# Edits to a minibinder against a lipocalin-like protein

The target is a lipocalin-like domain-containing protein from Maribacter.

Target sequence: MKLRFLIVLSMLFFACNTDDEPVIADAALEGEWQLLNVVCYCSFEPDTDFSLTKINFDTDRSRVTVIHDGQYSFFREAGEHFYGGQGDRIGFSDDTVYRFEVEGSLLTLTLQDNPEIADDEVTFVFKR

Starting binder sequence: NAKPESPEDAEEYRRFLRVMLRMALQHLIAVIENADGSEESEEEIAEALKFYTYLATRLAANQ

Computed backbone of the complex, before any changes:
Amino acid sequence: MKLRFLIVLSMLFFACNTDDEPVIADAALEGEWQLLNVVCYCSFEPDTDFSLTKINFDTDRSRVTVIHDGQYSFFREAGEHFYGGQGDRIGFSDDTVYRFEVEGSLLTLTLQDNPEIADDEVTFVFKR
Amino acid sequence: NAKPESPEDAEEYRRFLRVMLRMALQHLIAVIENADGSEESEEEIAEALKFYTYLATRLAANQ
Repeated sequence: MKLRFLIVLSMLFFACNTDDEPVIADAALEGEWQLLNVVCYCSFEPDTDFSLTKINFDTDRSRVTVIHDGQYSFFREAGEHFYGGQGDRIGFSDDTVYRFEVEGSLLTLTLQDNPEIADDEVTFVFKR
Repeated sequence: NAKPESPEDAEEYRRFLRVMLRMALQHLIAVIENADGSEESEEEIAEALKFYTYLATRLAANQ
């Protein structure tokens, strides 16, 4: 009786632990970031103010919210987007993938389109 | 927790899972190609395979 009770209790404990979702990288993304610069082989209008674009990562819900307070929509459309991380990459539902790096108060997101065409790279630099 | 929060989210969530599955496969291939036989590299392969398998299972459950 007592031994079978312990076995049953152990099975309930393991069953509670068997459906853990993998942790999606990265808690370092969490929170609000303000666009600082866009690095590309491109040019911007003289009145461009990158700081009017902000993003907020909600890592518990795997969502990023994009806000544009200016006339330019940098990075992604305003609104809430699913995202998911693997290694140093984050992906979106429209098949867009970025390499990300967080270093202190800086976040860089580099668009990954074709690894053999380096001059197509676009990097969004955010701060907090 | 990337789960959909409404019926409108469900189709976008499936597209998202397909993207994540492709990324997970590409990562798994890269980890295998860079493996040097160390315990660290074998652990990386195991983790990459676990994540790929999880995503494949989630996509199947959300069809």

All structures, and all verdicts on how an edit affects binding, are computed rather than measured.

## The N-terminal loop and the middle of helix 1

The first design carries Glu5Gly, in the binder's N-terminal loop, and its predicted binding is weaker. Glu5 forms a salt bridge with target Arg61, although it also lies near the like charge of target Glu80. With glycine, the binder cannot be placed reliably on the target. Losing the charge pair and loosening the loop probably cost more than any relief from repulsion. The starting sequence remains the working design.

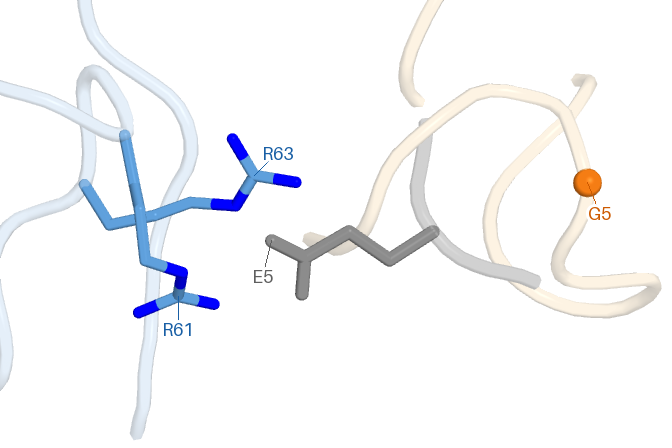
Glu5Gly overlaid on the starting pose, with the old residue in gray, the new in orange, and target Arg61 and Arg63 in blue. In every panel, a dashed line is a polar contact in that particular model; a bond that most other predictions lack is treated as absent in the text.

Val19Gln, in helix 1, also weakens the modelled interaction. Valine rests against target Ser93 and Asp95. Glutamine could in principle hydrogen-bond to either, but no dependable complex emerges, which suggests that a long, flexible side chain fits here less well than a compact one.

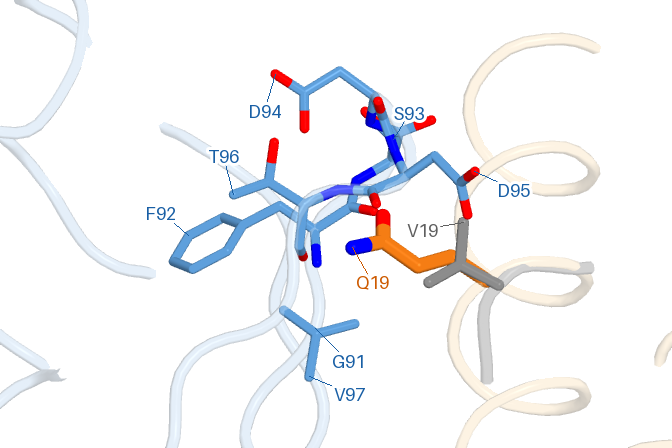
Val19Gln superimposed on the starting pose, near target Ser93, Asp95 and Val97.

With Val19Tyr, predicted binding is again weaker. An aromatic ring replaces the small group that meets target Ser93 and Asp95, and the binder's position becomes uncertain. Tyrosine and glutamine differ in chemistry but are both larger than valine, so limited room is a plausible common cause.

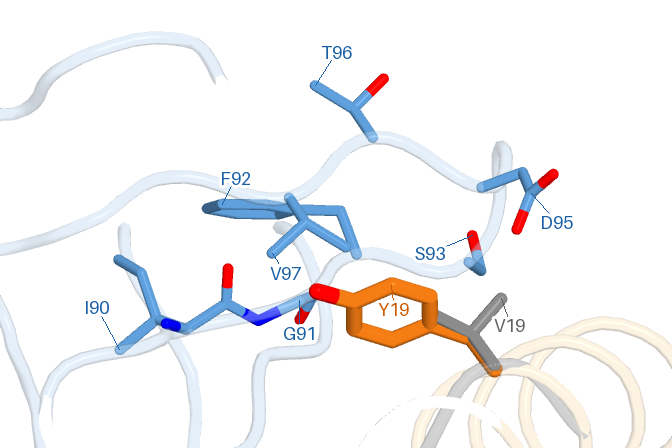
Val19Tyr laid onto the starting pose, beside target Gly91, Ser93 and Asp95.

## Contacts around target Phe82 and Glu21

Combining Ala2Tyr in the loop with Tyr54Asn in helix 2 gives a weaker modelled interaction. Ala2 only grazes target Arg61, Ser62, Arg63 and Phe82, whereas Tyr54 lies against target Glu21 and Pro22 and hydrogen-bonds to the glutamate. The new contacts cannot be read with confidence. A ring at position 2 may crowd the loop, or asparagine may fall short of the target, and this design cannot separate the two effects.

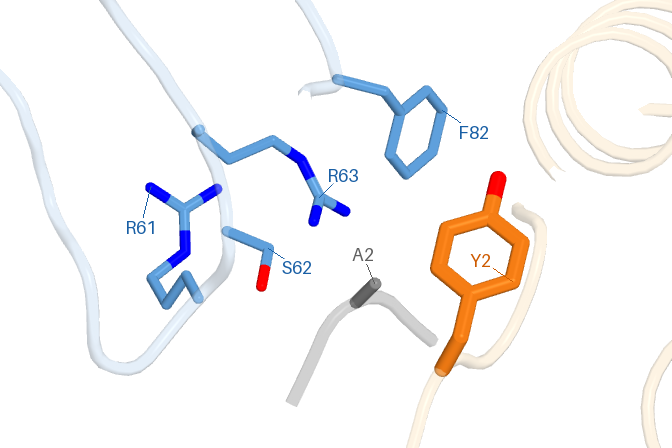
Ala2Tyr overlaid on the starting pose, with target Arg61, Ser62, Arg63 and Phe82.

Met20Ser, in helix 1, makes predicted binding weaker. Methionine lies across target Gly84 and Gly85, where the absence of side chains leaves the strand's backbone open to a flexible, nonpolar partner. Serine is probably too short and polar to cover that surface, and the design finds no well-defined position.

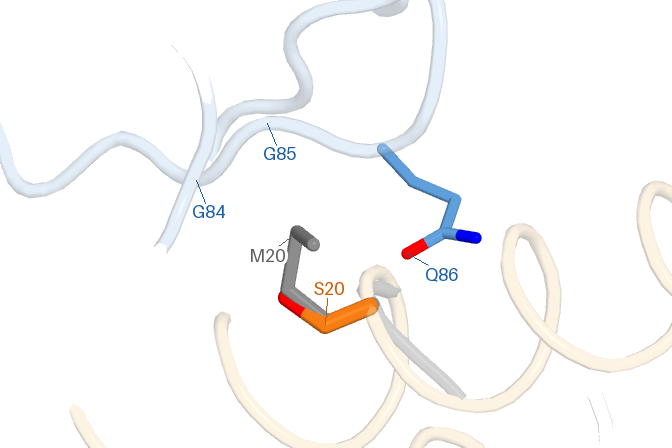
Met20Ser on the starting pose, opposite target Gly84, Gly85 and Gln86.

The modelled interaction also gets weaker when Met20Thr is paired with Tyr54Gly. These edits remove the methionine over the target's glycines and the ring against target Glu21 and Pro22, leaving no trustworthy arrangement. Threonine, like serine, lacks methionine's reach, while glycine may also destabilize helix 2. Either could account for the loss.

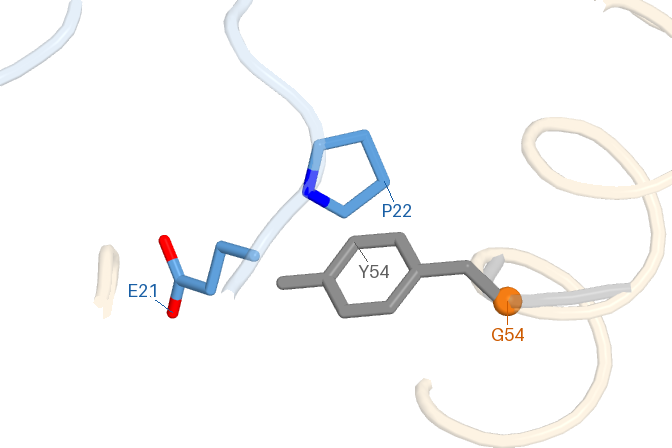
Tyr54Gly superimposed on the starting pose, next to target Glu21 and Pro22.

Glu5Trp in the loop, together with Met23Ser in helix 1, yields weaker predicted binding. Tryptophan cannot replace the salt bridge to target Arg61, and serine is unlikely to span target Arg89, Ile90 and Val97 as Met23 does. The binding mode is unresolved, as is each edit's share of the result.

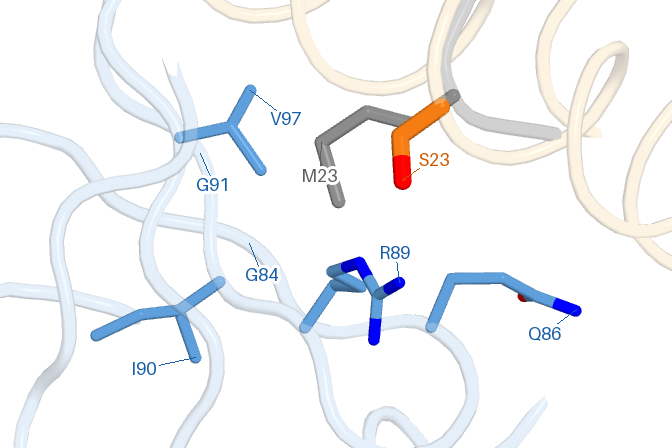
Met23Ser laid onto the starting pose, facing target Arg89, Ile90 and Val97.

## Helix 2 and the flanking salt bridges

The next design joins Lys3Gln in the loop to Phe51Arg in helix 2, and predicted binding is much stronger. Position 3 gives up a salt bridge with target Glu21 but keeps its backbone hydrogen bond to target Arg63. Where Phe51 leans on target Pro22 and Gln86, Arg51 lies against target Ile24 and hydrogen-bonds to Gln86 and the backbone of Gly85.

Other contacts shift too. Binder Asn1 gains a hydrogen bond to target Glu21, Ala2 settles against target Phe82, Met20 trades target Gly85 for Gly91, and Met23 leaves target Ile90. Arginine plausibly suits this partly polar site because it can both pack and donate hydrogen bonds, though neither edit is tested alone. Both enter the working design.

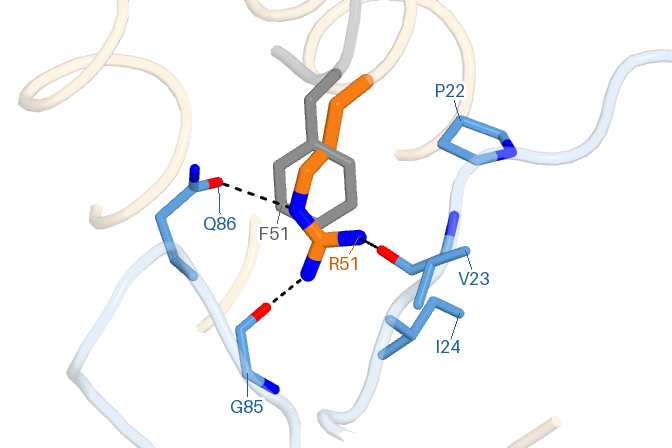
Phe51Arg with target Pro22, Ile24, Gly85 and Gln86.

Against this new working design, Asp9Glu plus Val19Phe, both in helix 1, makes the modelled interaction much weaker. Asp9 forms a salt bridge with target Arg63 and touches Phe82, while Val19 still meets target Ser93 and Asp95. The edited binder has no reliable placement. Glutamate preserves the charge, so suspicion falls on phenylalanine, another large replacement for Val19.

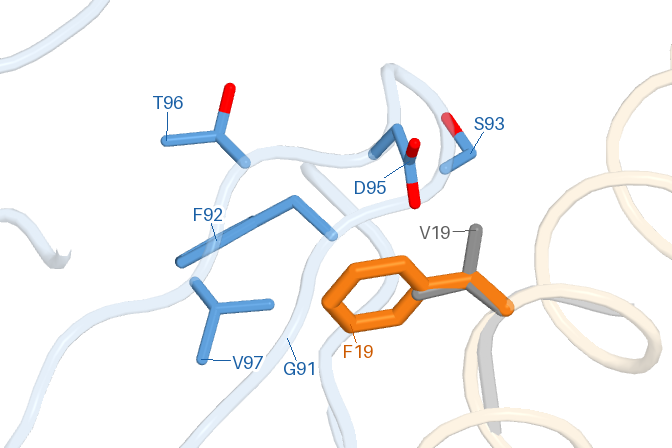
Val19Phe overlaid on the working design's pose, near target Ser93, Asp95 and Val97.

Glu5Asp in the loop and Arg22Tyr in helix 1 together leave predicted binding far weaker. In the working design, Glu5 pairs with target Arg61 and Arg63, and Arg22 with target Asp95. Aspartate keeps the charge with less reach, and tyrosine has no positive charge to offer. Disrupted salt bridges are a likely cause, but the complex is too uncertain to confirm it.

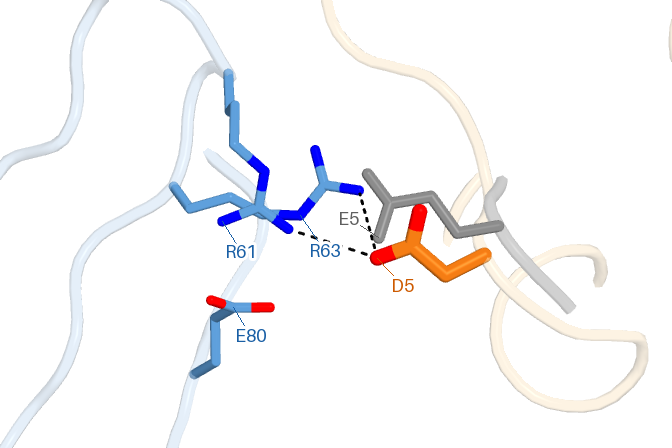
Glu5Asp with target Arg61, Arg63 and Glu80.

## Helix 1 beside target Gln86

His27Asn, toward the end of helix 1, leaves predicted binding about the same. Asparagine sits against target Gln86 as histidine does, so the ring appears dispensable. The edit is not carried forward.

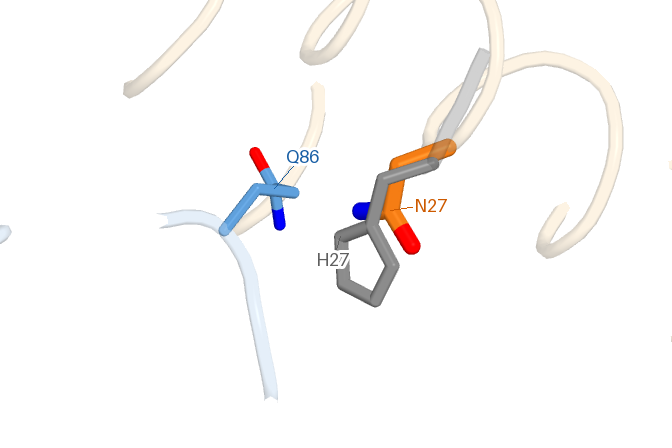
His27Asn beside target Gln86.

With His27Ser, the modelled interaction is likewise essentially unchanged. Serine only brushes target Gln86, and binder Arg51 loses its packing against target Ile24 and its hydrogen bonds to Gly85 and Gln86. These losses do not explain the neutral result, and they caution against treating the Arg51 hydrogen bonds as essential. The working design keeps His27.

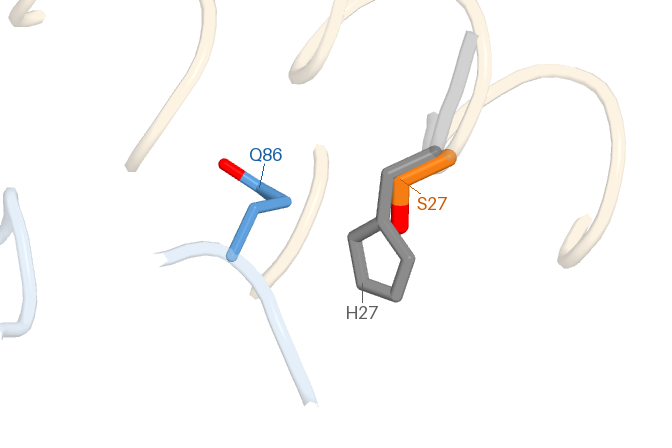
His27Ser beside target Gln86.

Pairing Gln3Phe in the loop with Met23Gln in helix 1 greatly weakens predicted binding. Gln3 holds target Arg63 through its backbone, whereas Met23 spreads over target Gln86, Arg89, Gly91 and Val97. No convincing complex is found for the edited binder. As with Met23Ser, a polar group may be a poor substitute for methionine's packing, but both designs carry a second edit that could be responsible.

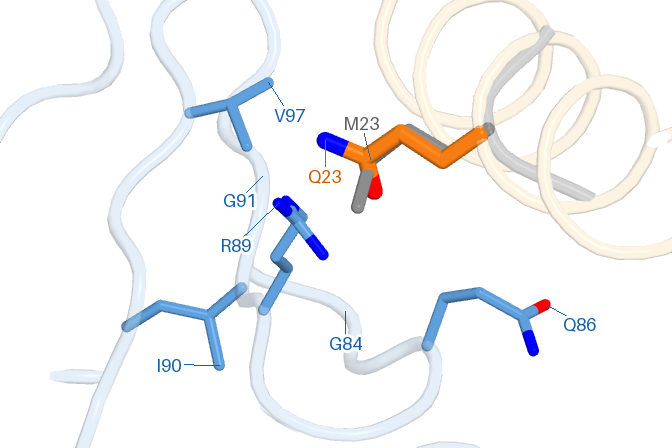
Met23Gln on the working design's pose, facing target Gln86, Arg89, Gly91 and Val97.

## The surface around target Arg63 and Phe82

Asp9Glu alone, early in helix 1, makes the modelled interaction stronger. Glutamate retains the salt bridge to target Arg63 and the contact with Phe82. It also approaches the like charge of target Glu80, and binder Asn1 loses its hydrogen bond to target Glu21, so the contacts offer no obvious reason for the gain. The longer side chain may meet the arginine at a better angle. Glu9 joins the working design, and the result points further to Val19Phe as the liability in the earlier pair.

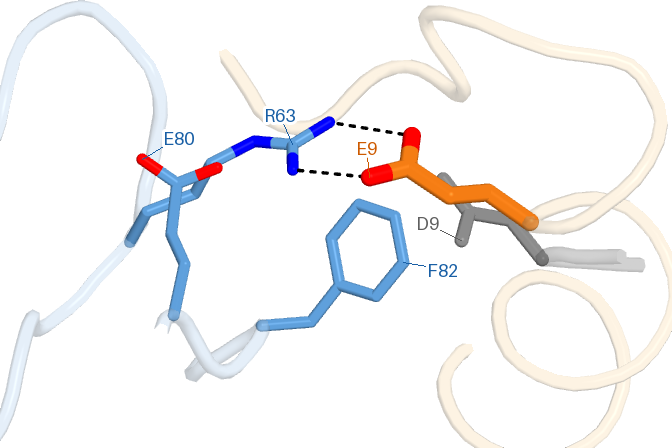
Asp9Glu with target Arg63, Glu80 and Phe82.

Phe16Glu with Arg22Asn, both in helix 1, gives much weaker predicted binding. Phe16 covers target Phe82, Tyr83, Gly84 and Ser93, and Arg22 pairs with target Asp95. Without them the binder's location is in doubt. Putting a charge on a largely uncharged patch and removing a salt bridge could each be costly.

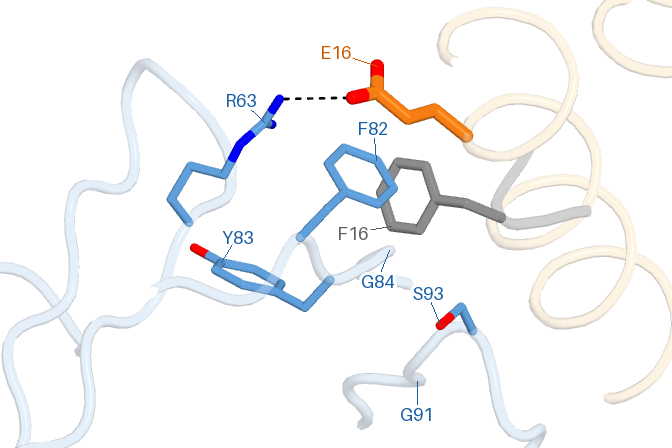
Phe16Glu with target Phe82, Tyr83, Gly84 and Ser93.

When Gln3Lys restores the loop's original residue and Glu42Ala alters helix 2, predicted binding is stronger. Lys3 keeps the backbone hydrogen bond to target Arg63 without regaining its salt bridge to Glu21, and position 42 has no lasting contact with the target before or after. The contacts therefore do not explain the gain. Alanine may stabilize the helix, or the shift toward positive charge may suit the target's acidic residues. Both edits are kept.

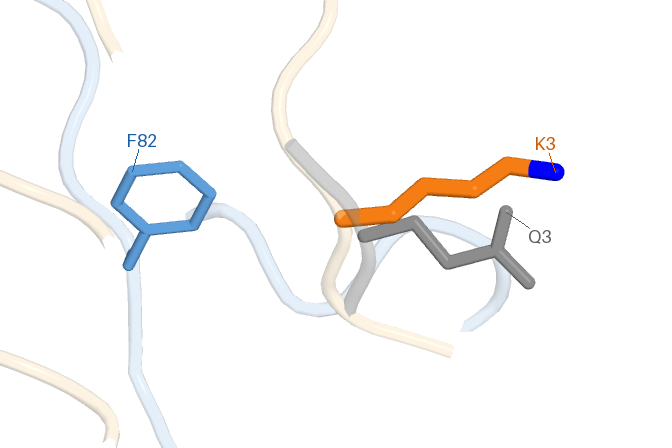
Gln3Lys shown with target Phe82.

## The interface as a whole

The best design overall is: NAKPESPEEAEEYRRFLRVMLRMALQHLIAVIENADGSEESAEEIAEALKRYTYLATRLAANQ

It differs from the start by Asp9Glu, Glu42Ala and Phe51Arg. Its predicted binding is much stronger than that of the starting design, and its interface is modelled with confidence.

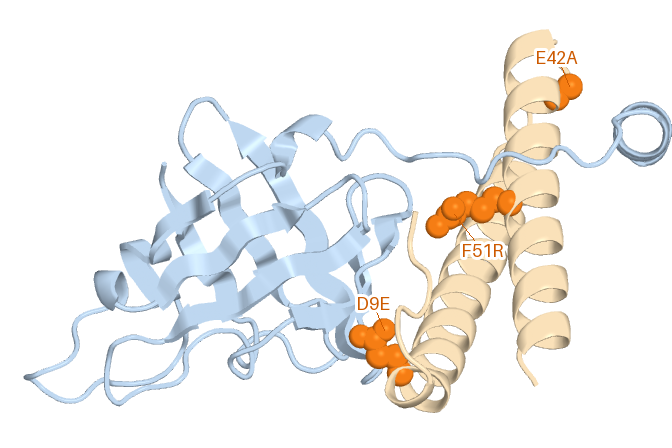
The final complex, with the target in pale blue, the binder in pale orange and the side chains that differ from the start as orange spheres.

The predictions favor a nonpolar face on helix 1, laid across the target's strands: aromatic Phe16 against target Phe82 and Tyr83, compact Val19 beside target Ser93 and Asp95, and long, flexible Met20 and Met23 over the surface around target Gly84, Gly91 and Val97. Single edits support this at positions 19 and 20, whereas positions 16 and 23 are tested only in pairs.

Around that face, they favor complementary charges, with Glu5 and Glu9 facing the target's Arg61 and Arg63 patch, and Arg22 facing target Asp95. On helix 2, paired edits support arginine at 51, near target Gly85 and Gln86, and tyrosine at 54, against target Glu21. Binder position 27 tolerates smaller polar residues. The changes to avoid, by these predictions, are enlarging Val19, putting short or polar side chains in place of Phe16 or either methionine, and stripping the charge from Glu5 or Arg22.